Mutations in a minibinder against a Caudoviricetes 3'-5' exoribonuclease Rv2179c-like domain-containing protein

Target sequence: MFCLDIETLSTSSSTVILSAGLVYFDQTQTYTFEELIESACFVKFDAKEQSEKYKRKVEKSTLEWWKQQSKDVQKISLFPSASDMTAEKGIKTLKEYIRDHSKEKTEICWIRGTIDQMAIDDLCKDLDVPFLFPYYAYRDIRTALDLLKETTKKGYCKIPNFDYSKVKKHCPIQDICLDVMMLLYGE

Starting binder sequence: MPVSIEELERALKDKNASEVYIYWLIIKVENYLEDHSDDSRRKRQLRRLLRRLERRLRRMLRRQQ

Predicted complex (target, then binder):
Amino acid sequence: MFCLDIETLSTSSSTVILSAGLVYFDQTQTYTFEELIESACFVKFDAKEQSEKYKRKVEKSTLEWWKQQSKDVQKISLFPSASDMTAEKGIKTLKEYIRDHSKEKTEICWIRGTIDQMAIDDLCKDLDVPFLFPYYAYRDIRTALDLLKETTKKGYCKIPNFDYSKVKKHCPIQDICLDVMMLLYGE
Amino acid sequence: MPVSIEELERALKDKNASEVYIYWLIIKVENYLEDHSDDSRRKRQLRRLLRRLERRLRRMLRRQQ
């Protein structure tokens, strides 16, 4: 199974994608938060390339939201870096991670809502490459946690004996690794 | 992040500059002004350029829809 999260500059399926986090897990295995983080894949995209070459969308309200975030949050996904990947290289990196970790012909991918799937699939269309996963492989984390974990936290649950003080908000790797911890161990 | 008045002026003259590029320049200038308390002349120049960048970005985003 995989878990995916992305950061974007709009709420459109044709959005500029700033970054993607992807982690593999086997639901029959035991993990620490740190083990999941260490094994996860992070891609930071060249947002300028996506806007200029692929005409991907930017939204004013999303830009205003990013301006209000701390510099530490902005540094993770928003600020340009010399090591930012082209869309082609970033998608290839995600595909290689999926290939290298998959144990089955089609793995499940956990996401929150639908935008992450729609945006990644739309970027793959711009690149003229196959999708990361077939459309039926996606599962919604909010629905799973609300129904199967008997939670009152609207798509969140408590992870027993977990130290939340070490978590950094809006870090795609930490966000997906927390989601995996909730799926496996949530109460 | 380093800030160049010359780069900002070139970007404002470049009709082909992207929304992402103009937005990054805005963030770069704002971060510089927050982190530095020196040279009031340079800060006045940067504030004028910042207002021009913001007006341009608003016009560019309005044209998208």
């Amino acid at each position: 199974m995989f878990c995916l999260d992305i950061e974007t500059l709009s709420t459109s399926s044709s959005t500029v994608i700033l970054s993607a986090g992807l982690v593999y897990f086997d639901q029959t295995q035991t993990y620490t938060f740190e083990e999941l983080i260490e094994s996860a894949c992070f891609v930071k995209f060249d947002a300028k390339e996506q806007s200029e070459k692929y005409k991907r969308k930017v939204e004013k309200s999303t830009l205003e939201w990013w301006k209000q975030q701390s510099k530490d949050v902005q540094k993770i996904s928003l600020f340009p870096s010399a090591s930012d990947m082209t869309a082609e290289k970033g998608i290839k990196t995600l595909k290689e991670y999926i290939r290298d970790h998959s144990k089955e012909k089609t793995e499940i991918c956990w996401i929150r809502g639908t935008i992450d799937q729609m945006a990644i699939d739309d970027l793959c269309k711009d690149l003229d490459v196959p999708f990361l996963f077939p459309y039926y492989a996606y599962r919604d984390i909010r629905t799973a946690l609300d129904l199967l974990k008997e939670t009152t936290k609207k798509g969140y649950c408590k992870i027993p004996n977990f130290d939340y003080s070490k978590v950094k908000k809006h870090c795609p790797i930490q966000d997906i690794c927390l989601d995996v911890m909730m799926l496996l161990y949530g109460e | 992040m380093p800030v160049s008045i010359e780069e900002l002026e070139r970007a404002l003259k470049d009709k082909n500059a992207s929304e992402v590029y103009i937005y990054w320049l805005i963030i770069k200038v704002e971060n510089y002004l927050e982190d530095h308390s020196d040279d009031s002349r340079r800060k006045r120049q940067l504030r004028r350029l910042l207002r021009r960048l913001e007006r341009r970005l608003r016009r560019m985003l309005r044209r998208q829809q």

Every structure and binding effect described here was predicted by computation, and none was measured.

1. The binder mutant S18→N + I27→D ranked far lower than the starting design. Loop residue S18 had hydrogen-bonded to target E52, and I27, in helix 2, had rested against target K67 and F79. The mutant could not be placed reliably on the target. A carboxylate beside a phenyl ring is a plausible liability, but the altered hydrogen-bonding side chain at position 18 may also have mattered.

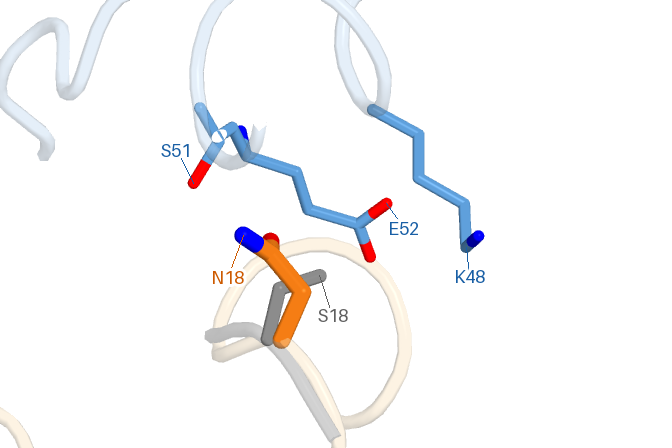
S18→N overlaid on the earlier design's pose near target K48, S51 and E52, with the old side chain gray, the new one orange and target residues blue. Here and below, any dashes link polar atoms that lie close in one sampled model; the text follows the consensus of the predictions, so the two can differ.

2. E6→A + I27→V scored far below the starting design, with no dependable binding pose. Binder E6, in helix 1, had made no consistent target contact, while valine shortened the side chain facing target K67 and F79 by one carbon. These contacts did not explain so large a drop.

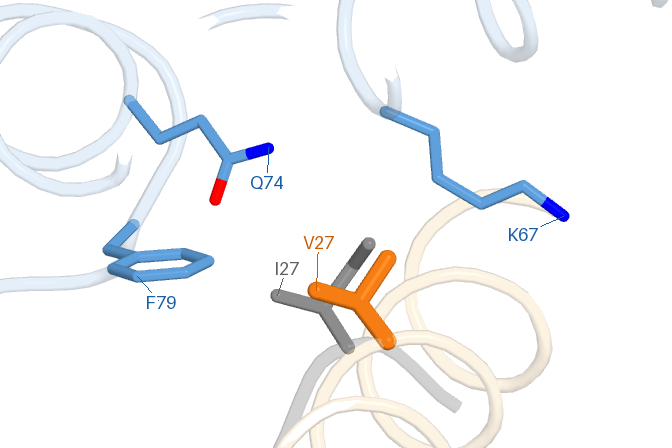
I27→V with target K67, Q74 and F79.

3. E19→D + L61→V was predicted to weaken binding greatly, and its position on the target was uncertain. Binder E19, in helix 2, had only grazed target S51, whereas L61, in helix 3, had packed against target V58 and K60. Both replacements are shorter and less favorable in helices, so lost reach or a less stable fold could have been responsible. The starting design was retained.

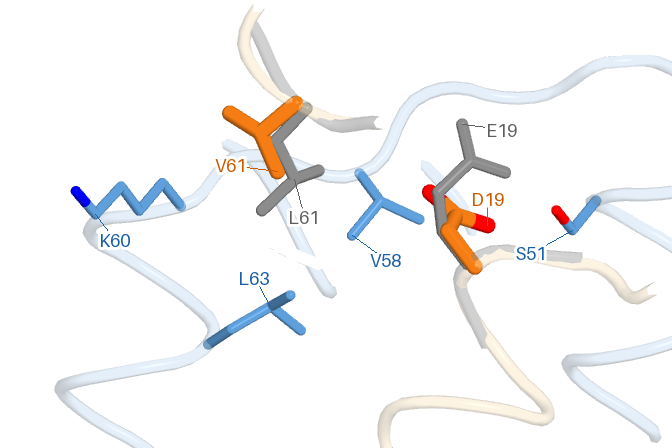
L61→V and E19→D overlaid on the earlier design's pose, with target S51, V58, K60 and L63.

4. Y23→F + E34→S ranked higher and became the working design. In helix 2, Y23 had hydrogen-bonded to the target backbone at L63 and K67 and packed against those residues and L78. F23 gave up the hydrogen bonds, kept the packing and added target W66, suggesting that this largely nonpolar site suited a plain aromatic ring. S34 lost the glutamate's marginal contact with target K71. Neither mutation was tested alone.

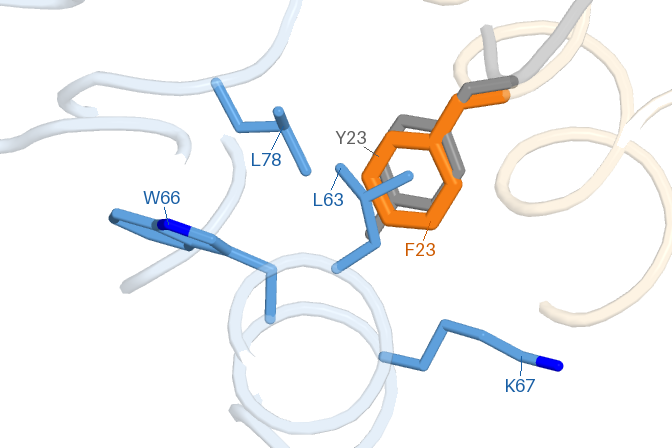
Y23→F among target L63, W66, K67 and L78.

5. With I27→V + K28→D, the score was essentially unchanged, and the working design stayed in place. Binder V27 kept its contact with target F79 but no longer reached K67. D28 brushed F79, where the lysine had made no lasting contact. Valine at position 27 was thus tolerable here, despite the result for mutant 2.

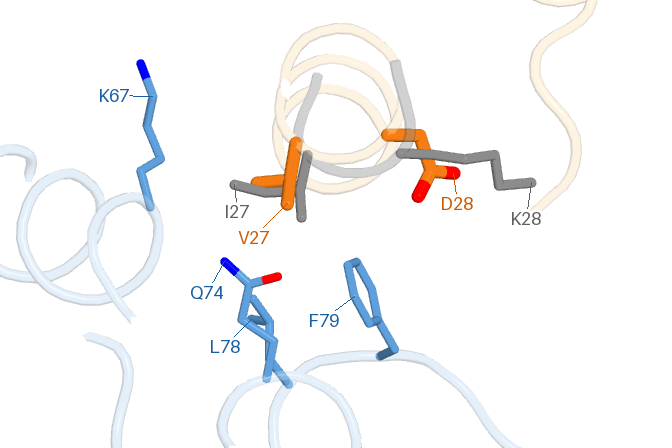
I27→V and K28→D with target K67, Q74, L78 and F79.

6. The modelled interaction became weaker with I26→V + L57→Q, which was not kept. Before and after mutation, binder position 26 in helix 2 lightly touched target K67, and position 57 in helix 3 lightly touched target L63. Binder Q64 even gained a hydrogen bond to the backbone of target V58. The contacts offered no clear cause, although both mutations reduced hydrophobicity and might have loosened packing between the binder's helices.

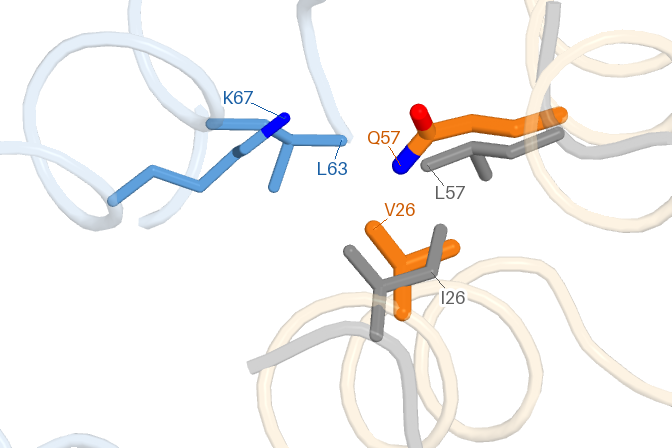
L57→Q and I26→V with target L63 and K67.

7. M1→Y + L61→F ranked about level with the working design and was set aside. The larger F61 added target E59 and L63 to the leucine's contacts with V58 and K60. At the binder's N terminus, packing on target F79 gave way to a faint contact with P80. Elsewhere, binder W24 and E30 gained packing on target A47 and K67, respectively, while V20 lost target K48 and N31 lost its hydrogen bond to target Q74. These changes may have offset one another.

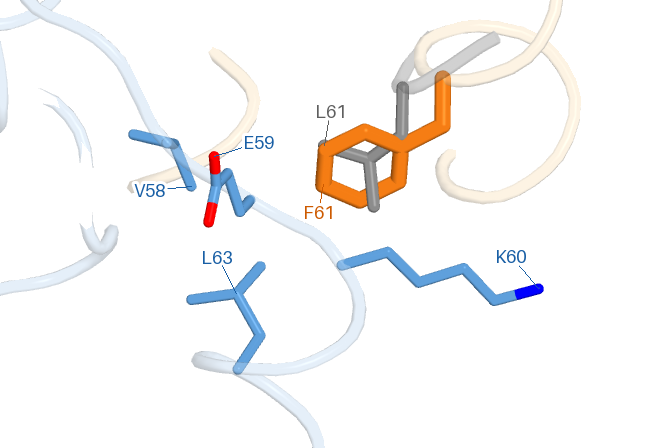
L61→F with target V58, E59, K60 and L63.

8. F23→L + E30→Q was markedly inferior by the score. Binder F23 had sat among target L63, W66, K67 and L78, and E30, in helix 2, had formed a salt bridge with K67. No trustworthy pose emerged. Leucine may have filled the ring's site poorly, but the charge at position 30 was removed at the same time.

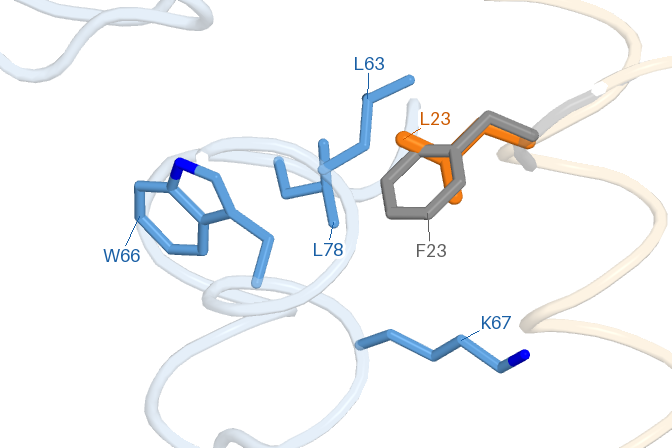
F23→L with target L63, W66, K67 and L78.

9. F23→L + D35→N also scored far below the working design, again without a reliable pose. Besides replacing the ring, it neutralized the helix 2 aspartate that had paired with target K71. The mutation shared with mutant 8 pointed to a need for an aromatic residue at position 23, although each mutant also removed a salt-bridging acid. Neither was carried forward.

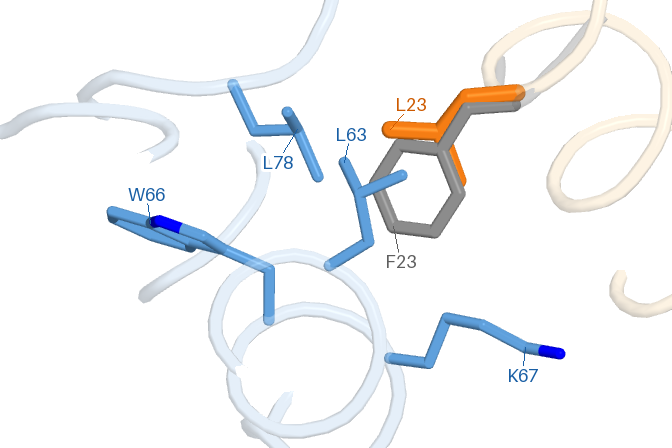
F23→L at the site formed by target L63, W66, K67 and L78.

10. E30→I was predicted to strengthen binding, and this mutant became the working design. The salt bridge to target K67 was replaced by packing against the same residue. Lysine has a long hydrocarbon stem, and covering it may have been worth more than an exposed ion pair. The charge at binder position 30 was therefore dispensable, at least with isoleucine, which added to the suspicion on F23→L in mutant 8.

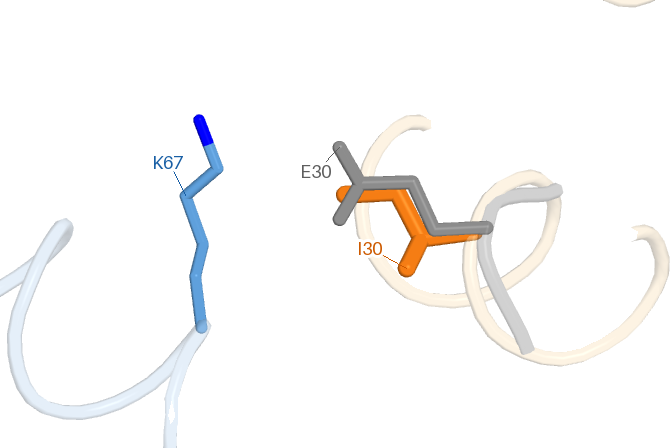
E30→I beside target K67.

11. E19→A + E54→H ranked lower and was dropped. Alanine removed binder position 19's slight contact with target S51. In helix 3, the salt bridge from E54 to target K67 became a hydrogen bond from histidine, while binder Q64 gained a hydrogen bond to the backbone of target V58. With E30 already replaced, losing another acidic partner for K67 may have been costly, but the alanine's share was unresolved.

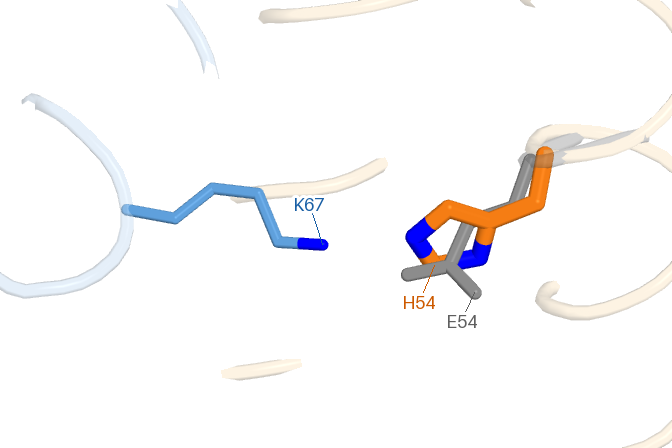
E54→H beside target K67.

12. E19→L + I27→V scored far above the working design and replaced it. Where glutamate had skimmed target S51, L19 packed against target V58, a good nonpolar match. V27 contacted target L78 and F79 instead of K67 and F79. Binder S18 also gained packing on target K48, and both W24 and K28 on target F79, suggesting that helix 2 had settled more closely. Since I27→V had brought no gain in mutants 2 and 5, leucine was the likelier contributor, though it was not isolated.

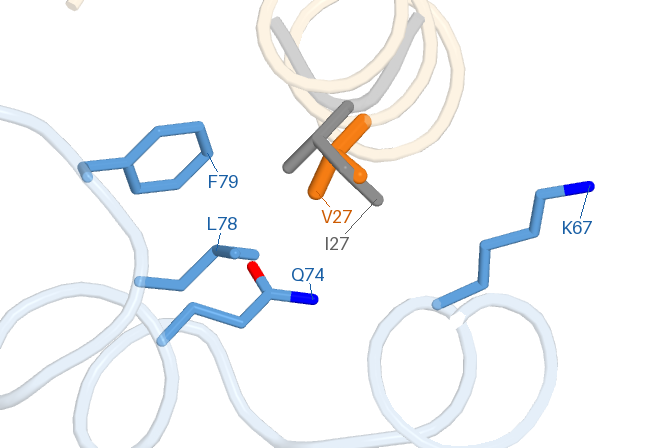
I27→V with target K67, Q74, L78 and F79.

13. S34→R left predicted binding about the same. The arginine reached from helix 2 to hydrogen-bond with the backbone of target K67, where serine had made no regular contact. The cost of ordering a long, flexible side chain may have cancelled any benefit, and S34 was retained.

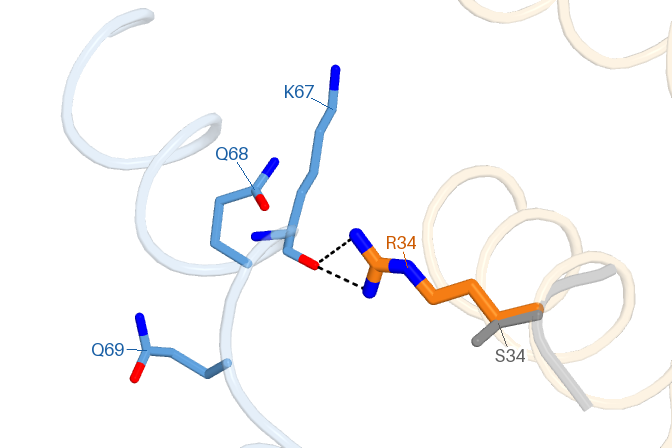
S34→R near target K67, Q68 and Q69.

14. L19→I made little difference to the ranking. Isoleucine preserved the packing on target V58, although binder S18 lost its hydrogen bond to target E52. Either branched hydrocarbon appeared adequate at this position, and the working design kept leucine.

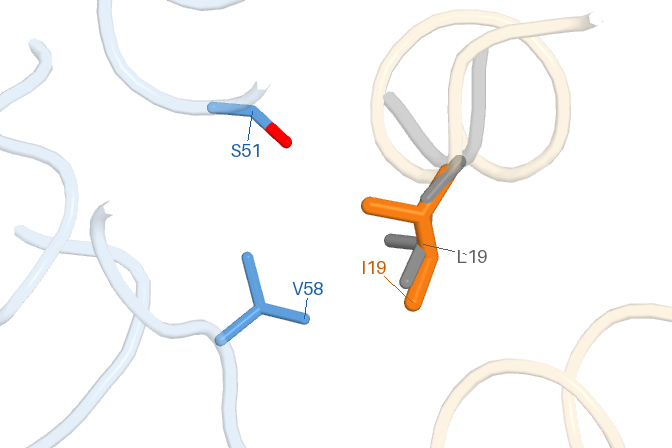
L19→I with target S51 and V58.

15. The modelled interaction was much weaker with L19→Y + W24→I, which was not adopted. Y19 retained target V58, added packing on S51 and hydrogen-bonded to the backbone of R56. In helix 2, W24 had spanned target K48, L78, F79 and P80 and hydrogen-bonded to the L78 backbone, whereas I24 only packed on L78 and P80. Binder S18 also lost its hydrogen bond to target E52, and K28 its contact with target F79. An unfavorable approach of binder E54 to target E64 disappeared. Loss of the broad indole ring was the likelier cause of the drop, though the bulky tyrosine could have shifted the helix.

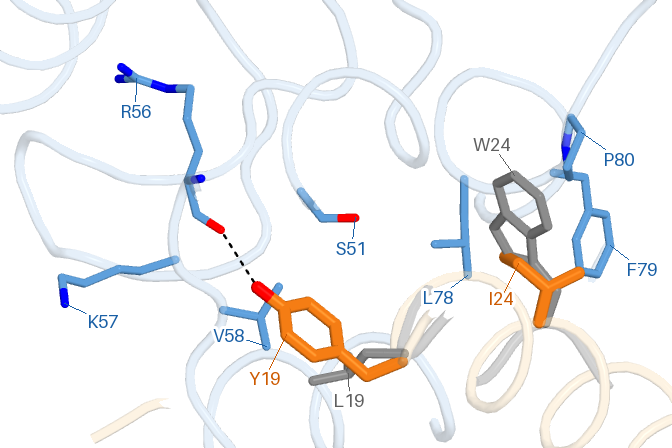
W24→I and L19→Y with target S51, R56, K57, V58, L78, F79 and P80.

16. R58→D scored on a par with the working design and was not kept. In helix 3, the aspartate formed a salt bridge with target K60, where arginine had made no persistent contact. Competition from water may have left this ion pair with little net value.

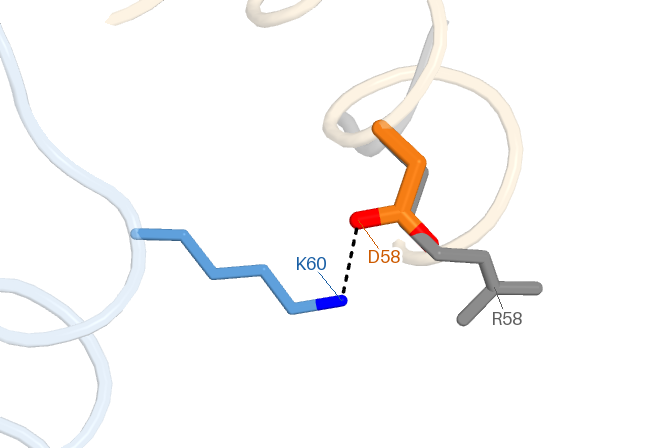
R58→D beside target K60.

The best design was mutant 12, which carried E19→L + Y23→F + I27→V + E30→I + E34→S. It ranked far higher than the starting design, and its interface was predicted with confidence.

Final binder sequence: MPVSIEELERALKDKNASLVYIFWLIVKVINYLSDHSDDSRRKRQLRRLLRRLERRLRRMLRRQQ

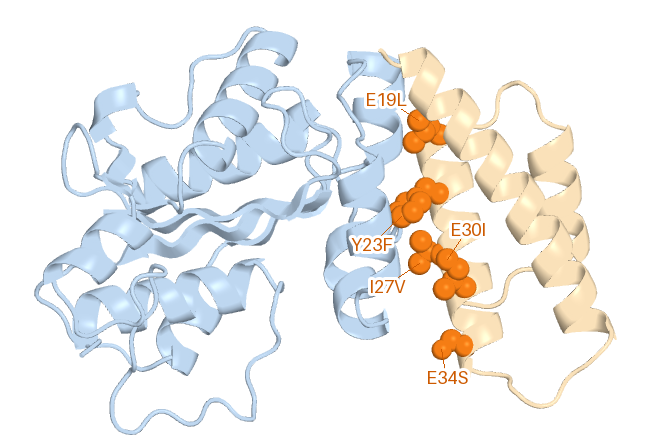
The final complex, with the target pale blue, the binder pale orange and side chains that differ from the start as orange spheres.

Overall, the predictions favored a largely nonpolar face on binder helix 2. Its core was aromatic, with F23 against target L63, W66, K67 and L78, and W24 across target K48 and L78 to P80. Around these, the preferred side chains were aliphatic: leucine or isoleucine at position 19 for target V58, valine at 27 for target L78 and F79, and isoleucine at 30 for target K67. Binder V20 covered target A47 and K48, while L57 and L61 in helix 3 both packed on target L63.

The best design also retained polar pairs from binder S18, N31, D35 and E54 to target E52, Q74, K71 and K67, respectively, though their individual value was not established. Added polar contacts at positions 34 and 58 brought no predicted gain. The predictions argued most strongly against aliphatic replacements for the rings at 23 and 24. They also cautioned against aspartate at 27, short side chains at 19 and 61, glutamine at 57 and loss of the acids at 35 and 54, although all these warnings came from paired mutations.